Engineer: The site on this carrier domain-containing protein from Acidobacteriota mixes exposed hydrophobic side chains with charged ones, across helices and loops. How can a nanobody cover the greasy parts without stripping water from polar groups and leaving them unpaired?

The target is: MADRDRITKAVYLAVDALNAELPAGVSVEKSLDAPVYGAGGKLESLDIVTLIMEVEEKINAEFGTDITIADENLLSKQKSPFSTIGTLIDYLEETLKEDSSVV

The starting nanobody is: QVQLVESGGALVQPGGSLRLSCAASGFGFSILDSRWYRQAPGKEREWVATINMFGDYTAYEDSVKGRFTISRDDARNTVYLQMNSLKPEDTAVYYCAKAIFDLVRRIPYYSWGQGTQVTVSS

Backbone model:
Amino acid sequence: MADRDRITKAVYLAVDALNAELPAGVSVEKSLDAPVYGAGGKLESLDIVTLIMEVEEKINAEFGTDITIADENLLSKQKSPFSTIGTLIDYLEETLKEDSSVV
Amino acid sequence: QVQLVESGGALVQPGGSLRLSCAASGFGFSILDSRWYRQAPGKEREWVATINMFGDYTAYEDSVKGRFTISRDDARNTVYLQMNSLKPEDTAVYYCAKAIFDLVRRIPYYSWGQGTQVTVSS
Repeated sequence: MADRDRITKAVYLAVDALNAELPAGVSVEKSLDAPVYGAGGKLESLDIVTLIMEVEEKINAEFGTDITIADENLLSKQKSPFSTIGTLIDYLEETLKEDSSVV
Repeated sequence: QVQLVESGGALVQPGGSLRLSCAASGFGFSILDSRWYRQAPGKEREWVATINMFGDYTAYEDSVKGRFTISRDDARNTVYLQMNSLKPEDTAVYYCAKAIFDLVRRIPYYSWGQGTQVTVSS
């Protein structure tokens, strides 16, 4: 929990980076309820990969780590962690606790 | 590298059913989403159905909604299109497309099959 605010900061920096690459009229809001992917979400599957790779970079910068987040485990999940920004943050928080090298 | 092979296209009478398959082969990749498109003679290719990266969201073009169902078998890297209550206007070459992530190069890209012919005629 102590690092959730830092994870949120990293995700919002990643959203800023993604939005700069998206077509005019397409963007993701920086809020926990913002839809990302699936029903109501604005992003295509390739944009999700771009977002996750940006999140990976920002997380590593924030925590001083060199981890890979966009990997087979995330990309093969049976349920989407990308419904909203909030569900993405929940996923990242759980994943980073599991690695224990990132808090 | 990923190769996509569609199968299951046939000649069928109006009101009939078909199930199309699209198998992905290769290694070192993840499937991000899968889509079906179709192209009737003299028309542009049109989107038919999508199943998202995680299989928890599907979407359909209005004219096929309630008649067609997209599904997948992750163990076989195969996506299906179940087509019921077929109509002559469903006659087309059906194409599978998948958004792919190369796990080694970390590069996303789209891949297309070569198509399978569906003909609905009495």

Analyst: Every structure and binding change here comes from a computational model judging predicted interfaces, with nothing measured. Mutated residues always belong to the binder, and the residues they touch to the target.

Engineer: Serine 30 to valine comes with alanine 99 to glycine. Ser30 touches target Leu75, and Ala99 touches Leu46. What happens to recognition?

Analyst: Predicted recognition improves, making this the working design. Val30 keeps Leu75 and adds Glu72, while Gly99 only grazes Leu46. Valine's extra nonpolar surface may help, but neither mutation is isolated.

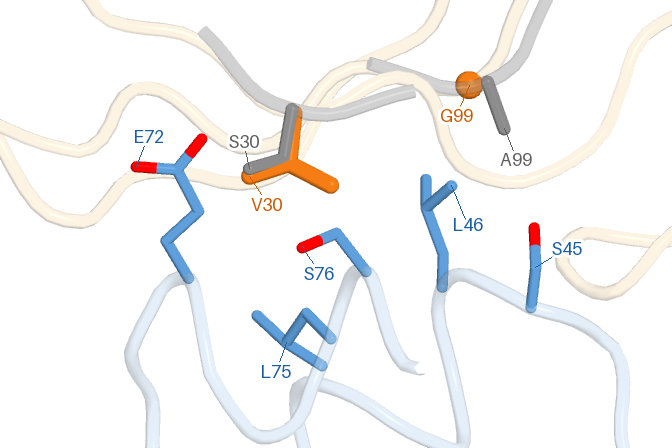
Serine 30 to valine and alanine 99 to glycine (old gray, new orange), with target Leu46, Glu72 and Leu75 in blue. Dashes in these pictures mark polar contacts in a single prediction; the discussion ignores those that don't recur across predictions.

Engineer: Take methionine 53 to histidine, phenylalanine 101 to isoleucine and leucine 103 to arginine. The originals cover target Tyr37, Val49, Met53, Glu72 and Leu75. Is binding up, down or flat?

Analyst: Far down, by prediction. No reliable pose emerges, so contacts cannot explain it.

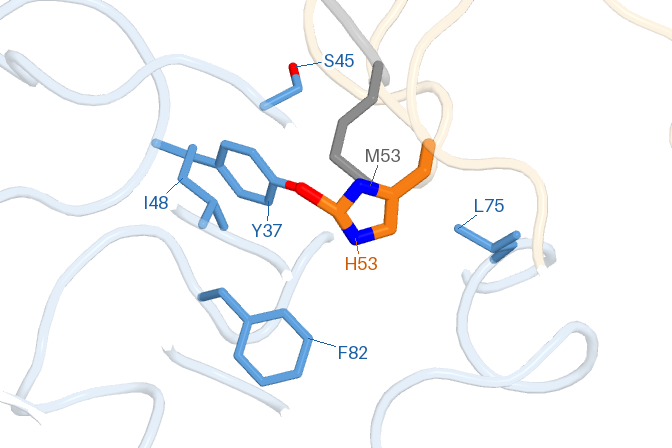
Methionine 53 to histidine, with target Tyr37 and Leu75.

Engineer: Binder Asn52 rests against target Tyr37. What's the binding outcome of asparagine 52 to aspartate?

Analyst: A predicted improvement, which is kept. Asp52 hydrogen-bonds to Tyr37, as does binder Asp56, although binder Met53 loses its backbone bond there. A carboxylate plausibly suits the tyrosine hydroxyl better than an amide does.

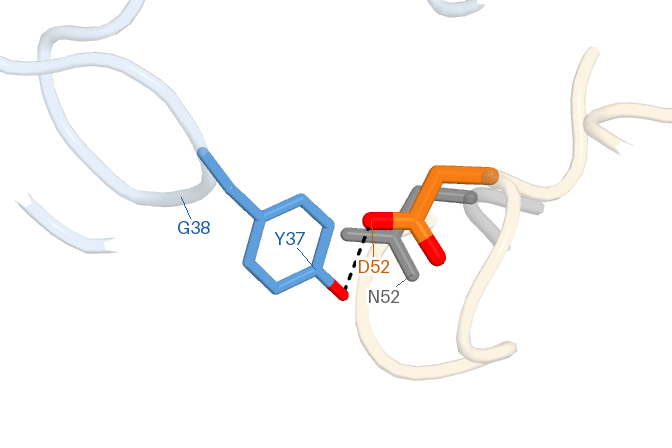
Asparagine 52 to aspartate, with target Tyr37 and Gly38.

Engineer: Binder Tyr57 lies against Tyr37 and Gly38 and bonds to Ala39's backbone, while Tyr110 covers Leu46. How do tyrosine 57 to serine and tyrosine 110 to arginine change affinity?

Analyst: They are expected to lower it sharply. Arg110 still reaches Leu46, but Ser57 makes no lasting contact, probably being too short.

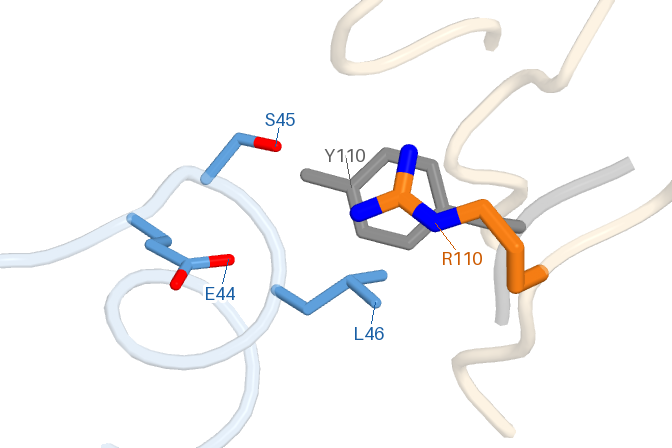
Tyrosine 110 to arginine, with target Glu44, Ser45 and Leu46.

Engineer: Rate valine 30 to phenylalanine, phenylalanine 54 to glycine and tyrosine 57 to serine. Val30 touches Glu72 and Leu75; Phe54 touches Tyr37, Leu75, Lys79 and Phe82; Tyr57 spans Tyr37 to Ala39.

Analyst: Very harmful, the model suggests. Phe30 keeps Leu75, but Gly54 and Ser57 contact almost nothing. Removing both rings likely leaves target Tyr37 poorly covered.

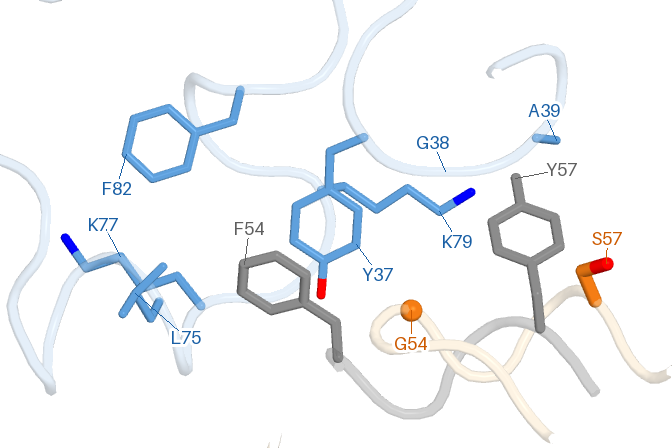
Phenylalanine 54 to glycine and tyrosine 57 to serine, with target Tyr37, Ala39 and Phe82.

Engineer: From those same Phe54 contacts, how does phenylalanine 54 to tryptophan alone compare with the working design?

Analyst: Its predicted affinity falls short. Trp54 gains Lys77 and Pro81 but loses Leu75 and Phe82, perhaps a poor trade of hydrophobic partners in this setting.

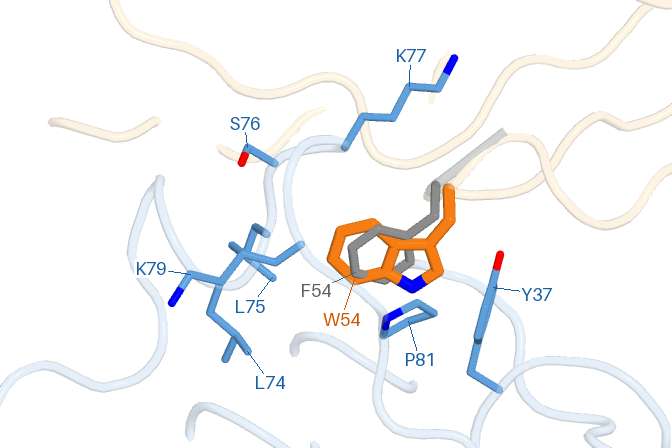
Phenylalanine 54 to tryptophan, with target Tyr37, Lys77 and Pro81.

Engineer: Binder Ile31 grazes Leu75, and Asp52 bonds to Tyr37. How do isoleucine 31 to threonine and aspartate 52 to asparagine affect recognition?

Analyst: Modelled recognition suffers. Thr31 has no stable contact, and Asn52 loses the hydrogen bond, consistent with aspartate's earlier advantage.

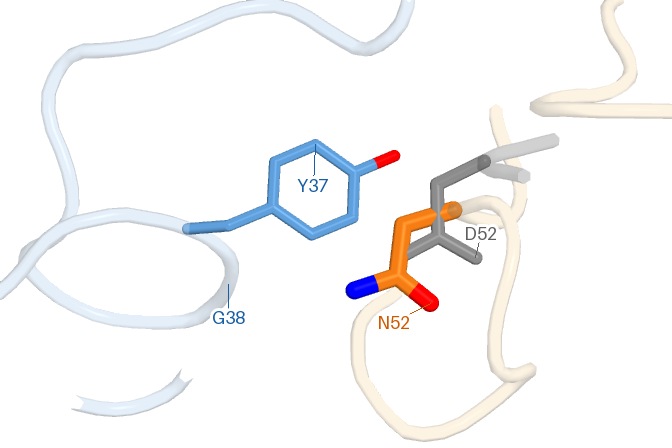
Aspartate 52 to asparagine, with target Tyr37 and Gly38.

Engineer: Binder Phe101 covers target Val49, Met53 and Ala70, and Tyr110 covers Leu46. Up, down or flat after phenylalanine 101 to valine and tyrosine 110 to phenylalanine?

Analyst: Computed binding is steeply down. Phe110 retains Leu46, but Val101 reaches only Val49. Reduced helix coverage is a likely cause, though the missing hydroxyl could matter too.

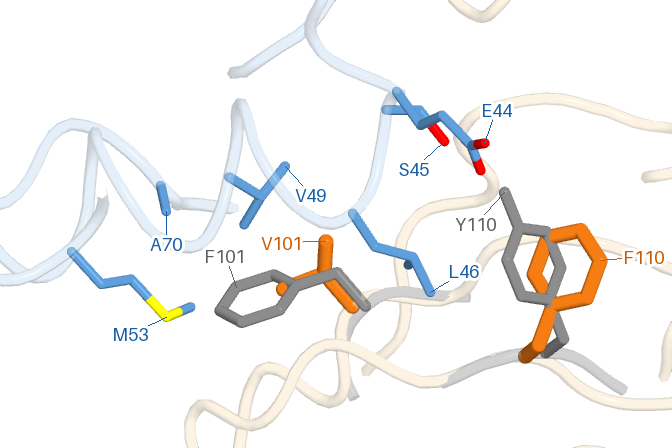
Phenylalanine 101 to valine and tyrosine 110 to phenylalanine, with target Leu46, Val49 and Met53.

Engineer: Binder Met53 sits among Tyr37, Ser45, Ile48 and Leu75, while Tyr57 spans Tyr37 to Ala39. What's the outcome of methionine 53 to phenylalanine with tyrosine 57 to glutamine?

Analyst: A large predicted reduction. Phe53 keeps only Ser45, and Gln57 merely brushes Tyr37 and Gly38. A rigid ring may not fit where flexible methionine does, and the Ala39 bond is also gone.

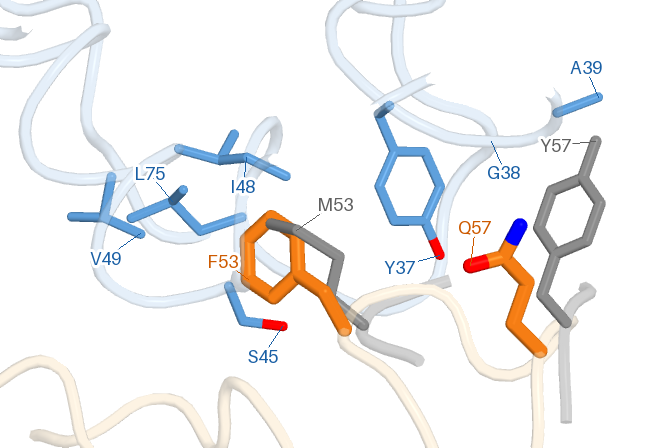
Methionine 53 to phenylalanine and tyrosine 57 to glutamine, with target Tyr37, Ser45 and Ile48.

Engineer: Binder Tyr57 holds that same stretch, and Tyr109 skims Leu46. How do tyrosine 57 to aspartate and tyrosine 109 to serine change affinity?

Analyst: They lower it in the model. Asp57 just brushes Gly38 and Ala39, and Ser109 has no steady partner. Both probably lack reach.

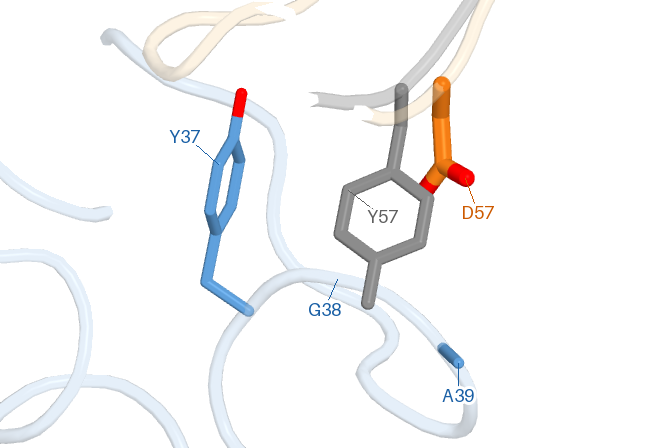
Tyrosine 57 to aspartate, with target Tyr37, Gly38 and Ala39.

Engineer: Rate arginine 106 to glutamine, tyrosine 109 to phenylalanine and tyrosine 110 to glutamine. Arg106 forms a salt bridge with target Glu56 and bonds to Ala70's backbone. Tyr109 skims Leu46, and Tyr110 covers it.

Analyst: Most likely very harmful to predicted binding. The pose shifts, and all three replacements make only glancing contacts. Losing arginine's two polar anchors may contribute.

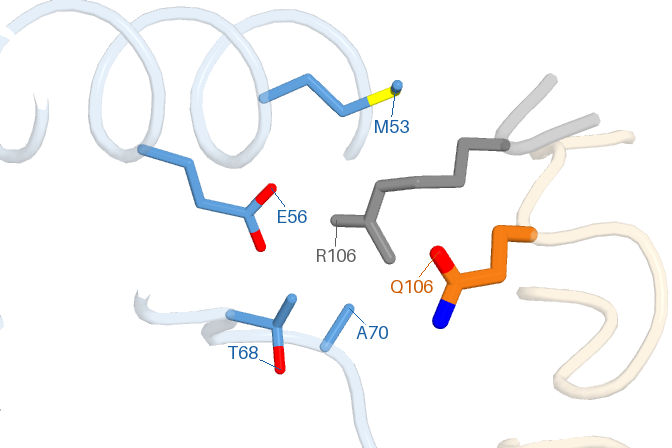
Arginine 106 to glutamine, with target Met53, Glu56 and Ala70.

Engineer: Binder Pro108 touches target Leu46 and Met53, and Tyr110 shares Leu46. How does proline 108 to tryptophan with tyrosine 110 to alanine compare?

Analyst: Its expected affinity falls far short of the working design's. Without a dependable pose, the cause stays open.

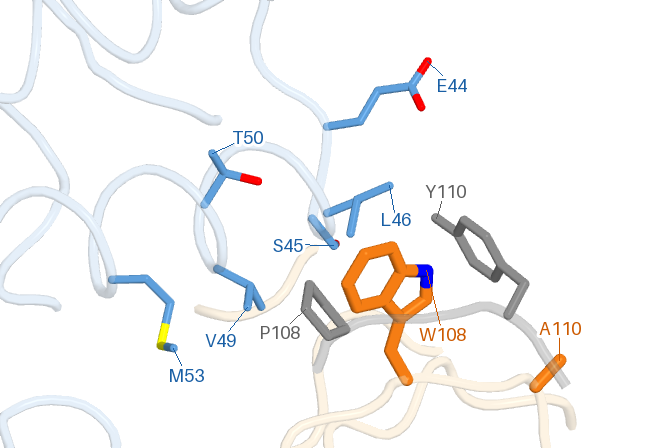
Proline 108 to tryptophan and tyrosine 110 to alanine, with target Leu46 and Met53.

Engineer: Binder Asp52 bonds to Tyr37, and Tyr110 lies on Leu46. What do aspartate 52 to arginine and tyrosine 110 to arginine do to recognition?

Analyst: Predicted recognition suffers. Arg110 gains a salt bridge with Glu44, but Arg52 touches Tyr37 without the hydrogen bond, and binder Met53 loses Tyr37, Ser45 and Ile48. Those losses seem to outweigh the bridge.

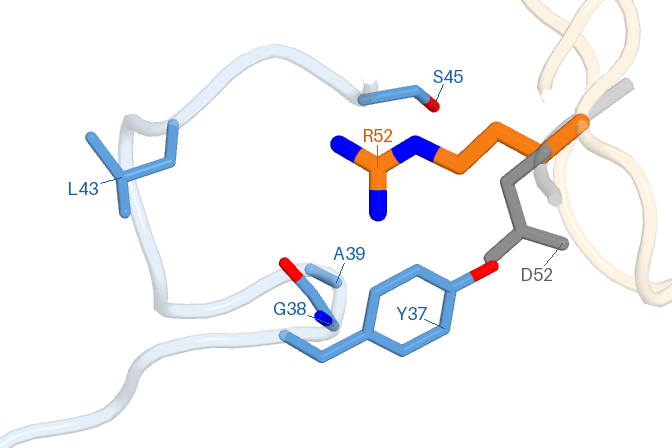
Aspartate 52 to arginine, with target Tyr37 and Ser45.

Engineer: Binder Gly99 and Tyr109 both graze Leu46. Up, down or flat after glycine 99 to tyrosine and tyrosine 109 to arginine?

Analyst: Modelled binding is far down. Neither replacement holds a contact, and the binder shifts, losing the bond from its Asp33 to target Ser45. Bulk at 99 may distort CDR3.

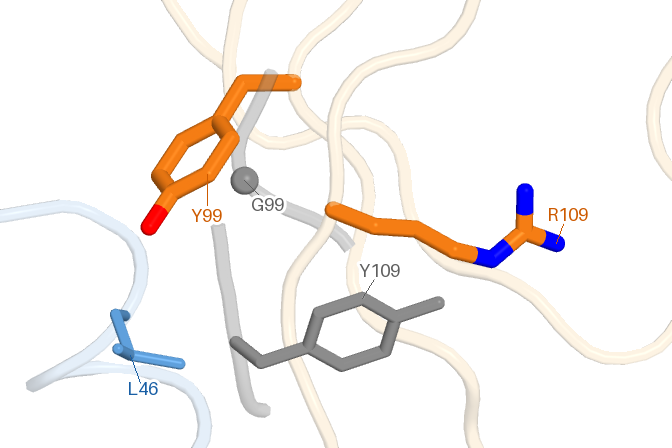
Glycine 99 to tyrosine and tyrosine 109 to arginine, with target Leu46.

Engineer: Binder Asp52 bonds to Tyr37, and Arg106 to Glu56 and Ala70. What's the outcome of aspartate 52 to lysine with arginine 106 to leucine?

Analyst: A large computed reduction, with no trustworthy pose. Removing polar anchors from two loops at once is a possible reason.

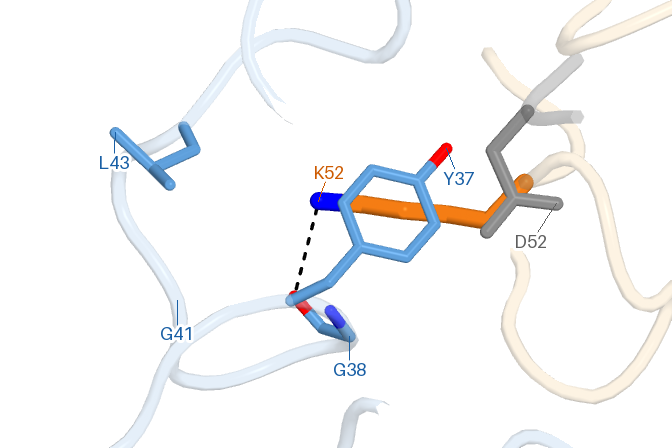
Aspartate 52 to lysine, with target Tyr37 and Gly38.

Engineer: How does tyrosine 110 to arginine alone change affinity, replacing the ring on target Leu46?

Analyst: It is predicted to lower it. Arg110 keeps Leu46, but binder Pro108 loses that contact, and binder Asp56 loses its Tyr37 bond. The cost may be indirect.

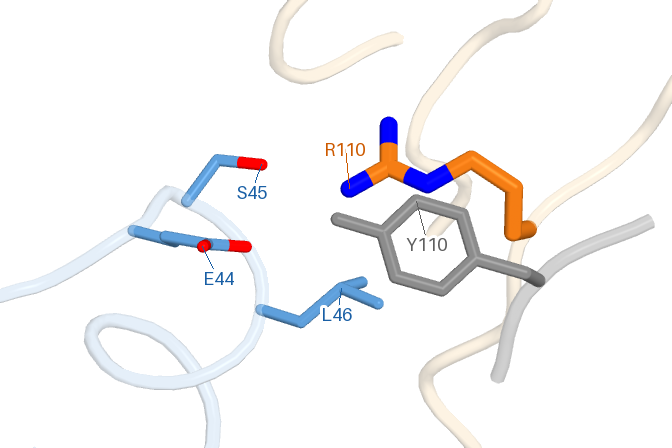
Tyrosine 110 to arginine, with target Glu44, Ser45 and Leu46.

Engineer: Rate isoleucine 31 to threonine, phenylalanine 54 to tryptophan and tyrosine 110 to arginine together. Ile31 grazes Leu75; Phe54 touches Tyr37, Leu75, Lys79 and Phe82; Tyr110 covers Leu46.

Analyst: Beneficial, by prediction, and all three enter the working design. Trp54 contacts Tyr37, Leu74, Lys77 and Lys79 through Phe82, and hydrogen-bonds to Leu74's backbone. Binder Asp56 trades its Lys79 salt bridge for bonds to Ser80, while Thr31 and Arg110 only skim the target.

The tryptophan and arginine mutations each fare worse alone, and the threonine appears in a losing pair. The gain apparently depends on the combination, which may let the indole settle differently.

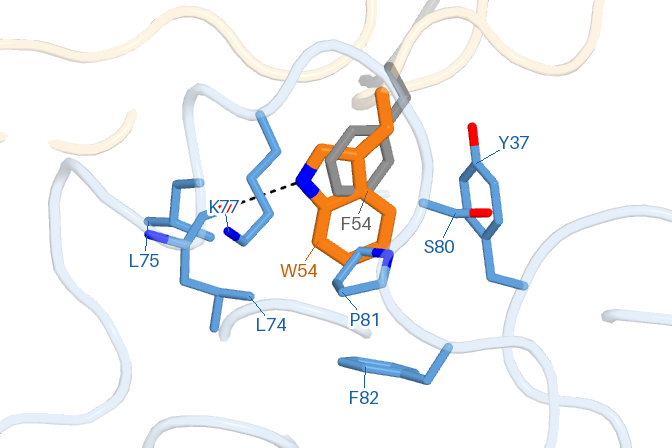
Phenylalanine 54 to tryptophan, with target Tyr37, Leu74, Ser80 and Phe82.

Engineer: Binder Met53 now touches Tyr37, Ser45 and Ile48, beside those Trp54 contacts. How does methionine 53 to leucine with tryptophan 54 to phenylalanine compare?

Analyst: This variant falls far short in predicted affinity. Leu53 keeps only Tyr37, Phe54 loses the Leu74 bond, and binder Asp56 releases Ser80. Leucine's branching and the missing indole NH could both matter.

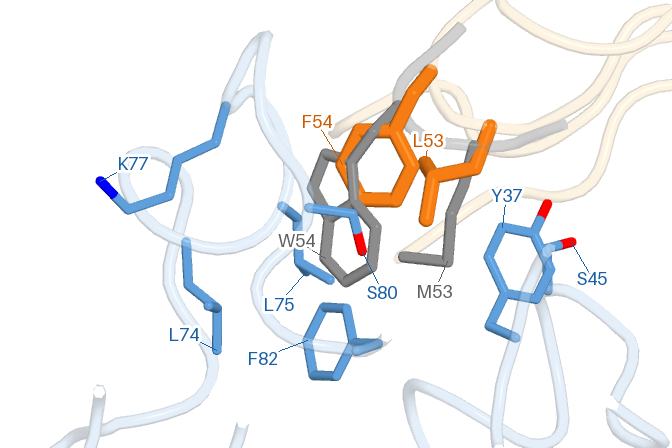
Tryptophan 54 to phenylalanine and methionine 53 to leucine, with target Tyr37, Leu74 and Ser80.

Engineer: Starting from the same three contacts, how does methionine 53 to aspartate alone affect recognition?

Analyst: Computed recognition suffers badly. Asp53 finds no lasting partner, and binder Trp54 leaves Leu74 for Ile48, Val49 and Leu75. A short, charged side chain probably cannot fill this partly hydrophobic space.

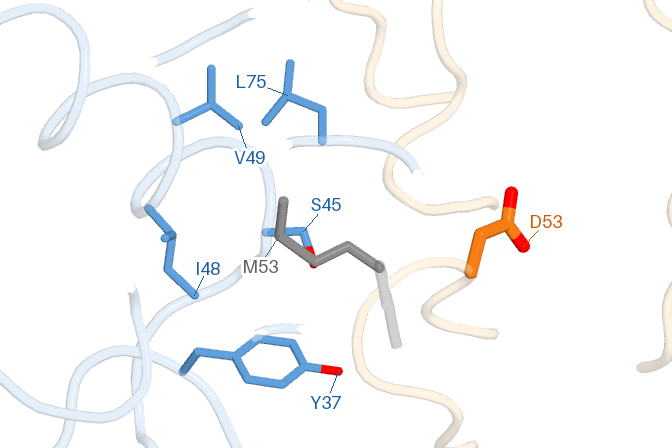
Methionine 53 to aspartate, with target Tyr37, Ser45 and Ile48.

Engineer: Which design is best overall?

Analyst: The one carrying Val30, Thr31, Asp52, Trp54, Gly99 and Arg110. It is predicted to bind far better than the start, with a confidently modelled interface.

Its sequence is: QVQLVESGGALVQPGGSLRLSCAASGFGFVTLDSRWYRQAPGKEREWVATIDMWGDYTAYEDSVKGRFTISRDDARNTVYLQMNSLKPEDTAVYYCAKGIFDLVRRIPYRSWGQGTQVTVSS

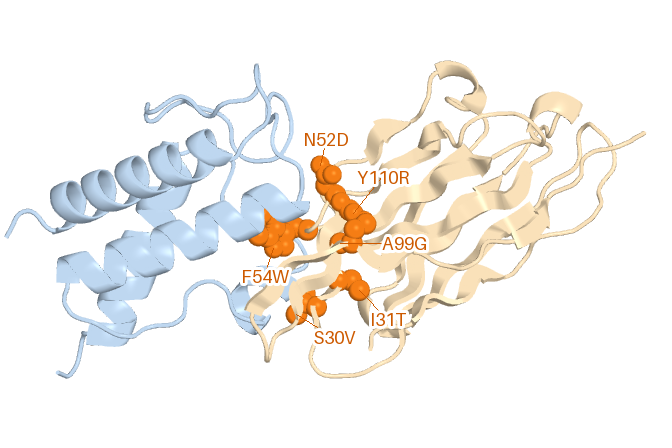
The final complex, with the target pale blue, the binder pale orange and side chains differing from the start as orange spheres.

Engineer: What does this target want from a binder?

Analyst: The predictions favor a CDR2 built around target Tyr37: a carboxylate at 52, flexible methionine at 53 and an aromatic at 54, with tryptophan preferred only alongside Thr31 and Arg110. In CDR3, they favor keeping a large hydrophobe at 101 over target Val49 and Met53, and arginine at 106 against target Glu56. Binder Val30 covers Glu72 and Leu75, while binder Asp33 and Arg35, never varied, pair with Ser45 and Glu44.

The predictions disfavor aspartate at binder position 53. From combined mutations only, they also argue against positive charge at 52, replacing Tyr57, and bulk at 99 or 108. They favor judging mutations in context, since ones that lose separately can win together.